Engineer: A glutamate on a target helix faces the binder's tyrosine and arginine side chains. The target is a carboxymuconolactone decarboxylase-like domain-containing protein from Pseudomonadota: MSDNSYWDAGYAHMVRMMGPEFAKAMEVNAGSGGFAADVGKMAVEFAFGAVWSRPGLELKHRSAVVIGALIASRQPDELRNHLRFGLNNGLSVEEIQEIIIQTLPYVGFPAVSSALGVAIEVLRERGLDGGMRSAEESGLL

The starting nanobody is: EVQLVESGGGVVQPGGSLRLSCVASRITVRNYVMAWYRQTPGNQRDWLATIITNGFIVYADSVKGRFTVSRDNAKNTVYLQMNSLRPEDTALYYCRDSYDGYWGQGTLVTVSS

Computed backbone of the complex, before any changes:
Amino acid sequence: MSDNSYWDAGYAHMVRMMGPEFAKAMEVNAGSGGFAADVGKMAVEFAFGAVWSRPGLELKHRSAVVIGALIASRQPDELRNHLRFGLNNGLSVEEIQEIIIQTLPYVGFPAVSSALGVAIEVLRERGLDGGMRSAEESGLL
Amino acid sequence: EVQLVESGGGVVQPGGSLRLSCVASRITVRNYVMAWYRQTPGNQRDWLATIITNGFIVYADSVKGRFTVSRDNAKNTVYLQMNSLRPEDTALYYCRDSYDGYWGQGTLVTVSS
């Protein structure tokens, strides 16, 4: 039987956070023997199974840490994914705003501006685009 | 409440080809994981392929080499090119997105000799 509890835990997180379509694709690719298939396996087992599964920090706080890291490293495509995951893990719109603001003294306005653009897209797709982003919709930011 | 509309199904002889389209209305397909499924009556939906945001595509073994997924960002559309069709490919075909996991109406493909 699978003796890999990291795989099982990681796969469950991947389904919950990224959806079953992504998880199925990762499962097939990891078992394919193709180019860098072990990187996908390690993503499931190590990132999700070993790190995200640790009990000492709640999932929403883990999301906040990752969001901050992705803002700092200027990774907008992955930031989009992790803002979605953060909402799924229980971050509120206000908390996402505060996370982005909290990074400003350390990453600067250009990184924050890029992060705000990504965040507005994610919030709009979720119908969470109330008045706090009408200034950006009008182009004032 | 994402609305996905599949089209392009029809009747085709074995060995033939069809191209299915999935047009999205609320999401930008480039920013989402998109997948194709198919279903025969009385069975679960079978996963066929997934295209992830960076364009990487993974196929089920049953269709690898015969089916190709592509994406046209300007038309907000994902395609399924089906070649070398077999009678067992007869099914109702669906696309799905990672945002809501919503199922559309599907498009029927019939491969008959």

Analyst: That is target E21, which hydrogen-bonds with binder Y37 and forms a salt bridge with binder R96. Numbering runs sequentially along each chain, without antibody conventions. All structures and binding effects here are predictions and may be mistaken.

Engineer: Each mutant builds on the baseline, the best binder so far. What does Y99K do in CDR3?

Analyst: Y99 packs against target E125 and R126 and hydrogen-bonds to their backbone. The mutant ranks lower, with no reliable pose. Lysine probably cannot replace the ring's broad surface.

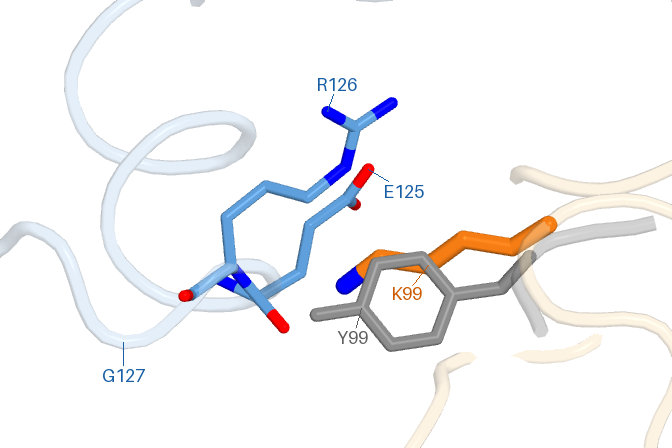
Y99K overlaid on the baseline pose near target E125 and R126, with the old side chain gray, the new orange and target residues blue. Throughout, dashed lines are the polar contacts of just the one model drawn; the text follows the consensus of the predictions, so the two can differ.

Engineer: And Y32H in CDR1?

Analyst: Y32 rests against target E125 and hydrogen-bonds to it. The mutation is expected to hurt. Placement becomes uncertain; perhaps the shorter histidine cannot keep that bond in this setting.

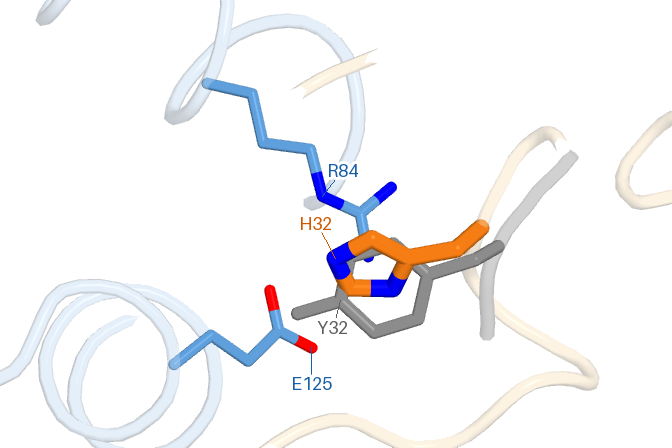
Y32H beside target R84 and E125.

Engineer: What about T50R in CDR2?

Analyst: T50 touches target A25 and hydrogen-bonds to E21's backbone. This is a predicted loss, without a dependable pose. Arginine may be too large so close to the helix.

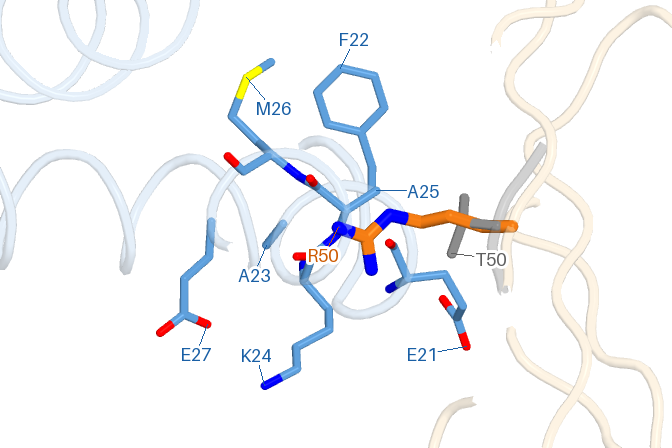
T50R overlaid on the baseline pose near target E21 and A25.

Engineer: F56Y with Y59M, also in CDR2?

Analyst: F56 lies against target N29, while Y59 only grazes V28. The pair ranks lower. The binding arrangement is unresolved, so neither mutation can be singled out.

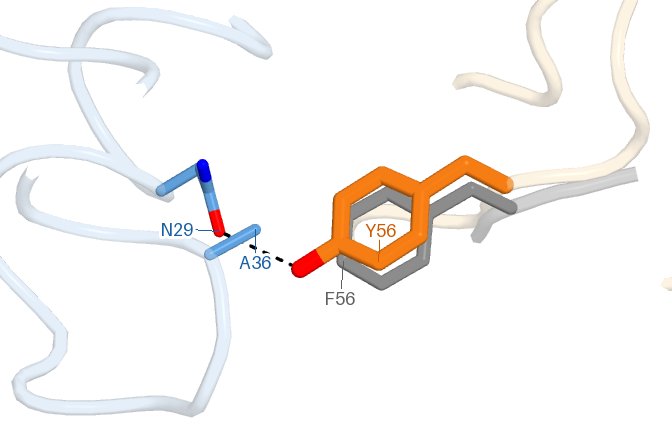
F56Y near target N29 and A36.

Engineer: Y32D, V33N and Y99H together?

Analyst: Both tyrosines contact target E125, and V33 in CDR1 packs against E21 and F22. These mutations are predicted to destabilize the complex, and no clear pose emerges. Aspartate could repel E125, or asparagine could suit F22 poorly.

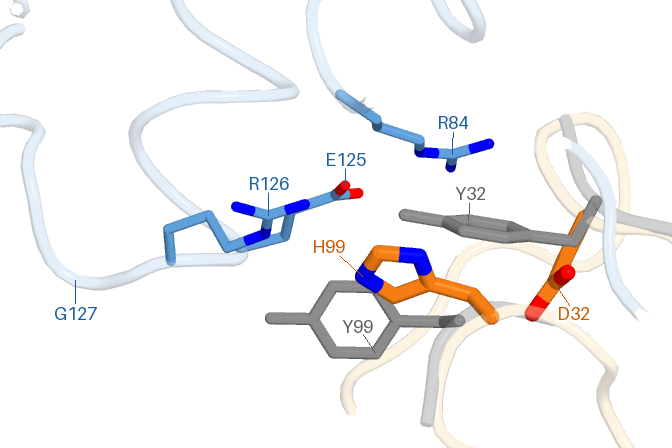
Y99H and Y32D near target R84, E125 and R126.

Engineer: N31H with Y99F?

Analyst: N31 in CDR1 leans on target R80, with a backbone hydrogen bond to R84; Y99 sits on E125 and R126. The mutant ranks higher and becomes the baseline. H31 keeps the same contacts, while F99 moves onto target M18, R84 and F85. Binder S98 gains hydrogen bonds to E21 and M18's backbone. Losing the hydroxyl plausibly lets the ring enter a greasier patch, though N31H may contribute.

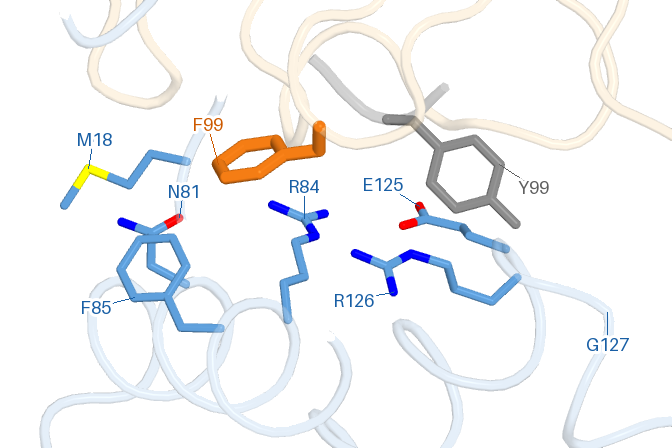
Y99F among target M18, R84, F85 and E125.

Engineer: What does I52R do in CDR2?

Analyst: I52 packs against target F22. A loss is predicted, and the binder has no convincing placement. Charge beside that ring may be hard to accommodate in this baseline.

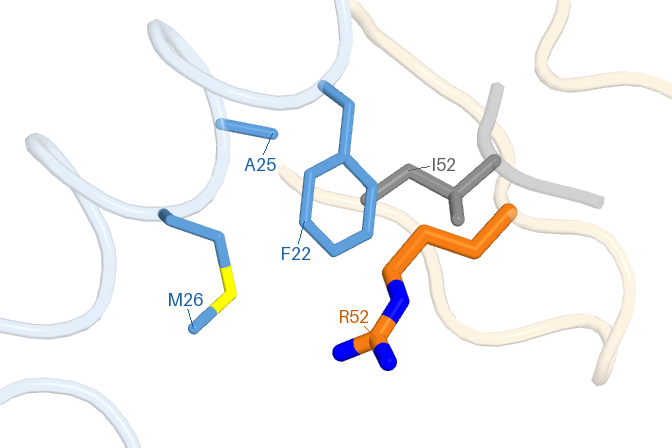
I52R near target F22, A25 and M26.

Engineer: Y32L, F56H and S98F?

Analyst: Y32 now lies against target R84 and E125, F56 touches N29, and S98 bonds to M18 and E21. The mutant ranks far lower, lacking a trustworthy pose. Phenylalanine removes serine's hydroxyl and might crowd the site, but all three could matter.

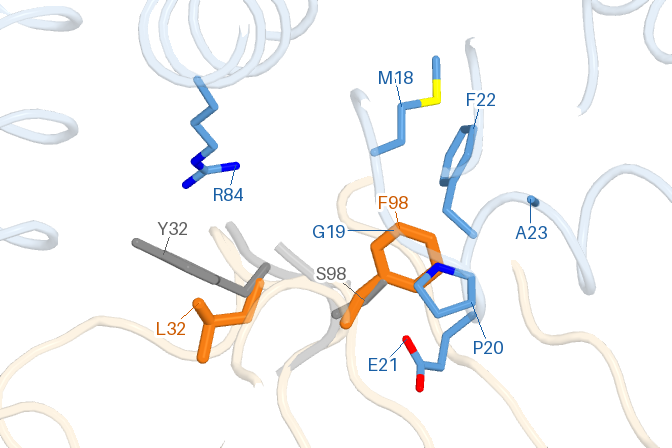
S98F and Y32L overlaid on the baseline pose near target M18, E21 and R84.

Engineer: Y32H again, with M34L and T53Q?

Analyst: Y32 packs on target R84 and E125, M34 in CDR1 has no lasting contact, and T53 in CDR2 brushes N81. The combination is expected to help, and all three carry forward. H32 hydrogen-bonds to both R84 and E125, Q53 bonds to N81, and L34 stays off the target. The new bonds may outweigh lost contacts from binder W47 and T50. Histidine ranked lower alone on the starting design, so its value seems to depend on context.

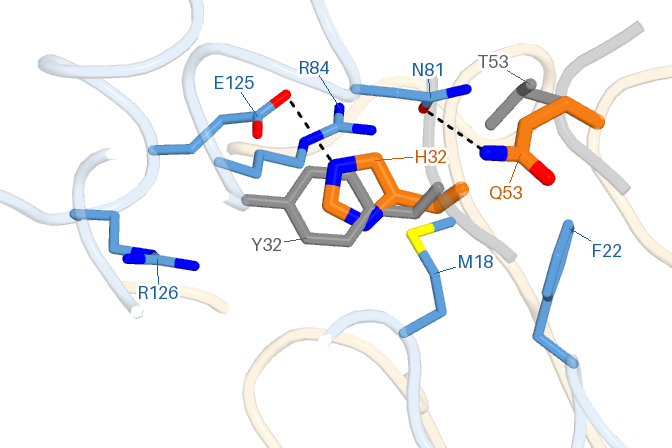
Y32H and T53Q near target N81, R84 and E125.

Engineer: R26H in CDR1?

Analyst: R26 only skims target E125. The ranking is essentially unchanged, so the baseline stays. Histidine skims it too, suggesting that this contact matters little.

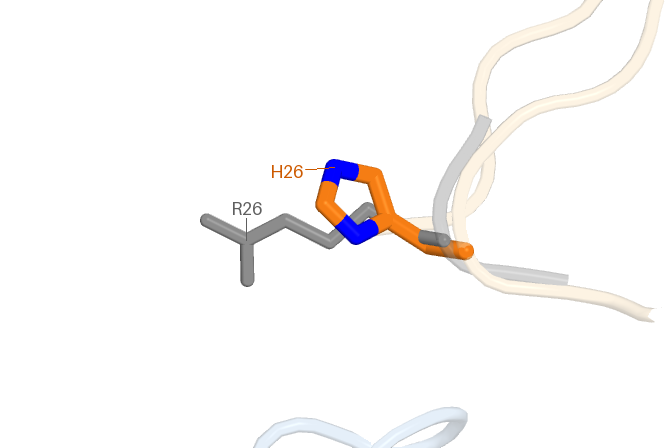
R26H, with no target residue close enough to draw.

Engineer: And reversing a CDR1 charge with R30E?

Analyst: R30 makes glancing contact with target D77. The prediction is about neutral, and R30 stays. E30 has no steady partner, while binder H31 gains a hydrogen bond to target E121, possibly offsetting a small loss.

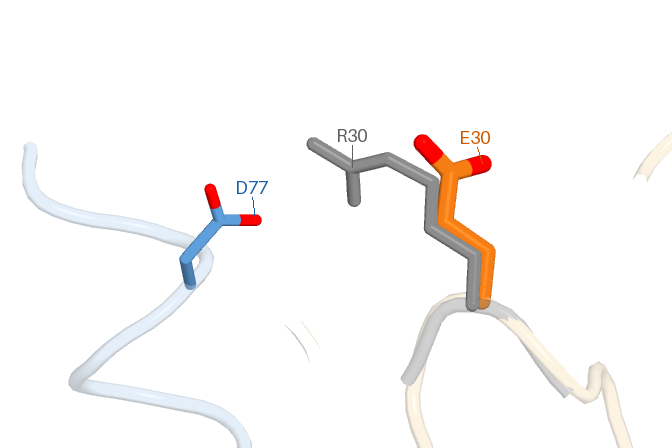
R30E near target D77.

Engineer: What about I52R on this baseline?

Analyst: I52 still rests on target F22. This time the mutation is predicted to stabilize the complex, and it is kept. R52 packs against F22 and A25, binder T50 regains A25, and S98 bonds to the backbone of M18 and G19. Arginine's long stem can supply nonpolar packing, and the intervening mutations may have positioned it better.

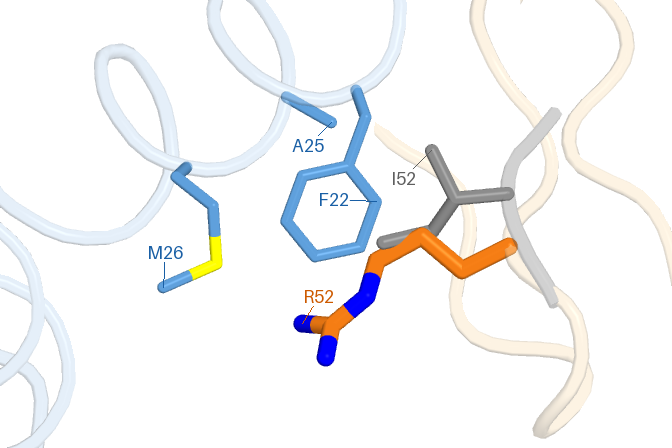
I52R beside target F22, A25 and M26.

Engineer: A35G with D97L?

Analyst: A35 in CDR1 packs against target E21; D97 in CDR3 has no regular partner. The predicted loss is large. Both replacements merely graze E21, and despite new contacts elsewhere, binder S98 loses its bonds to the backbone of G19 and E21. Removing alanine's methyl or changing the loop's shape could be responsible.

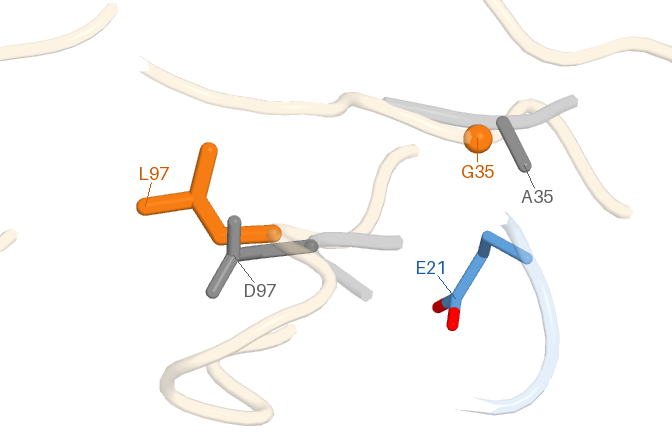
A35G and D97L around target E21.

Engineer: I27V in CDR1?

Analyst: I27 touches target E125. Valine ranks higher and joins the baseline. It keeps that contact, and binder S98 now packs against G19, but S98 loses a hydrogen bond to E21 and binder D100 loses its salt bridge to target R126. The contacts don't clearly explain the gain.

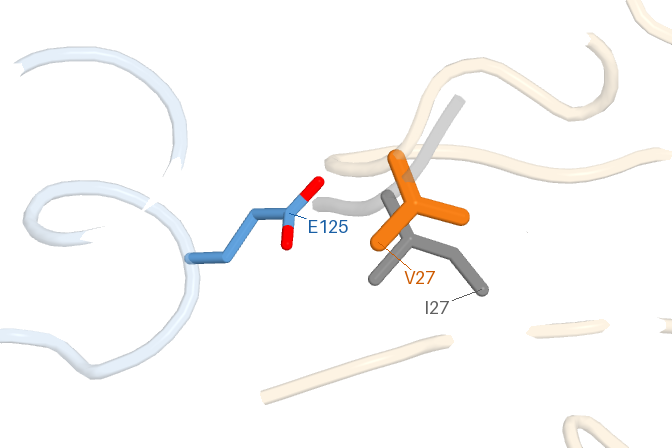
I27V beside target E125.

Engineer: V58Y with D97R?

Analyst: V58 in CDR2 lies against target A25 and V28, and D97 just brushes E21. The pair is expected to hurt substantially. Y58 extends to N29, and R97 finds no steady partner. Some contacts with E21 appear, but binder H32 loses packing on E125, R96 loses packing on E21, and S98 loses its bond to M18's backbone. Either larger side chain might shift the fit.

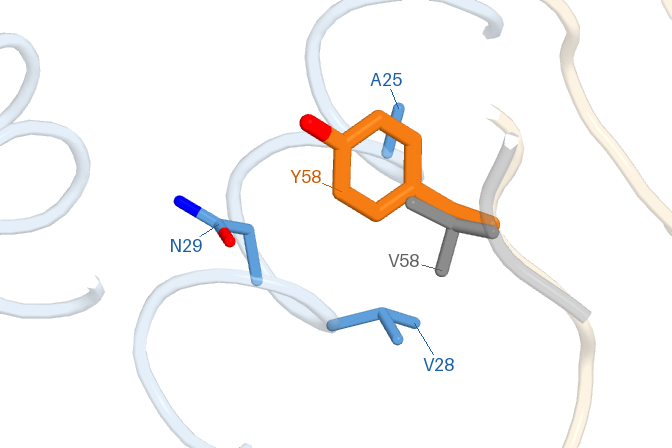
V58Y near target A25, V28 and N29.

Engineer: R26V with H32E?

Analyst: R26 grazes target E125, while H32 hydrogen-bonds to R84 and E125. The mutant ranks much lower, with its pose in doubt. Glutamate beside E125 is the likelier cause, since R26H changed little, though it is not isolated.

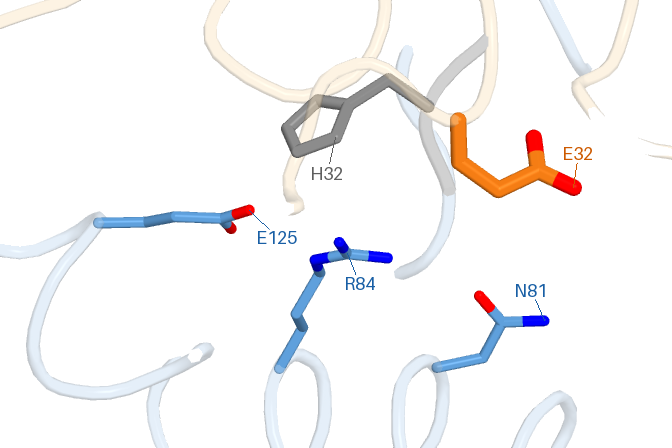
H32E overlaid on the baseline pose near target N81, R84 and E125.

Engineer: And S98D in CDR3?

Analyst: S98 hydrogen-bonds to the backbone of target M18, G19, E21 and F22. Aspartate is predicted to destabilize the complex severely. It makes only faint contact with M18 and E21, and binder F99 slips from M18 and R84 toward E125 and R126. Aspartate lacks serine's hydroxyl donor and is probably repelled by E21.

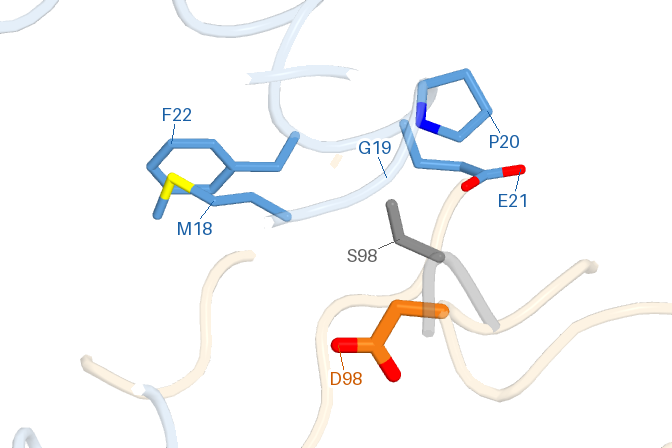
S98D beside target M18, G19, E21 and F22.

Engineer: Which design comes out best overall?

Analyst: The one carrying I27V, N31H, Y32H, M34L, I52R, T53Q and Y99F. It ranks far above the start, with a confidently predicted interface: EVQLVESGGGVVQPGGSLRLSCVASRVTVRHHVLAWYRQTPGNQRDWLATIRQNGFIVYADSVKGRFTVSRDNAKNTVYLQMNSLRPEDTALYYCRDSFDGYWGQGTLVTVSS

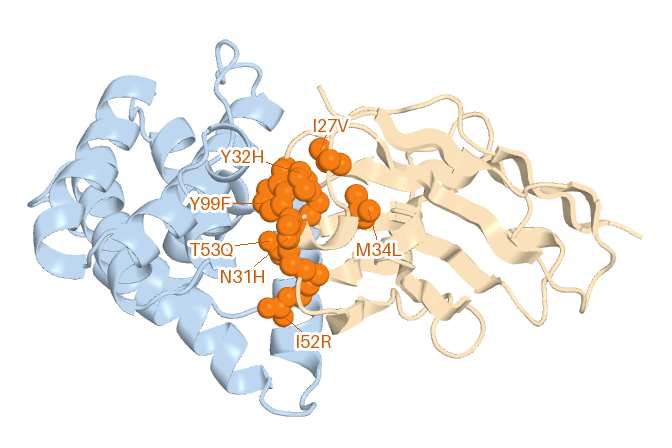
The final complex, with the target pale blue, the binder pale orange and side chains that differ from the start as orange spheres.

Engineer: What does this target want from a binder?

Analyst: The predictions favor surrounding target E21 with binder A35, Y37 and R96, which provide close packing, a hydrogen bond and positive charge. They also favor small, polar S98 against the neighboring backbone and hydrophobic F99 against target M18 and R84.

Along that helix, binder V33 and R52 pack on F22, compact T50 and V58 meet A25, and W47 covers K24 and V28. Across the site, binder H32 bridges target R84 and E125, Q53 bonds to N81, H31 rests on R80, and V27 touches E125. Binder R30 pairs with target D77 in the final model, though it seems replaceable.

The predictions argue against aspartate at binder position 98, lysine at 99 and arginine at 50. Less certainly, because the mutations came in groups, they disfavor acids at 32, bulk at 58 or 98, and replacing A35 or D97. H32 and R52 are favored only in a suitable background, so a predicted loss can be worth revisiting once the baseline changes.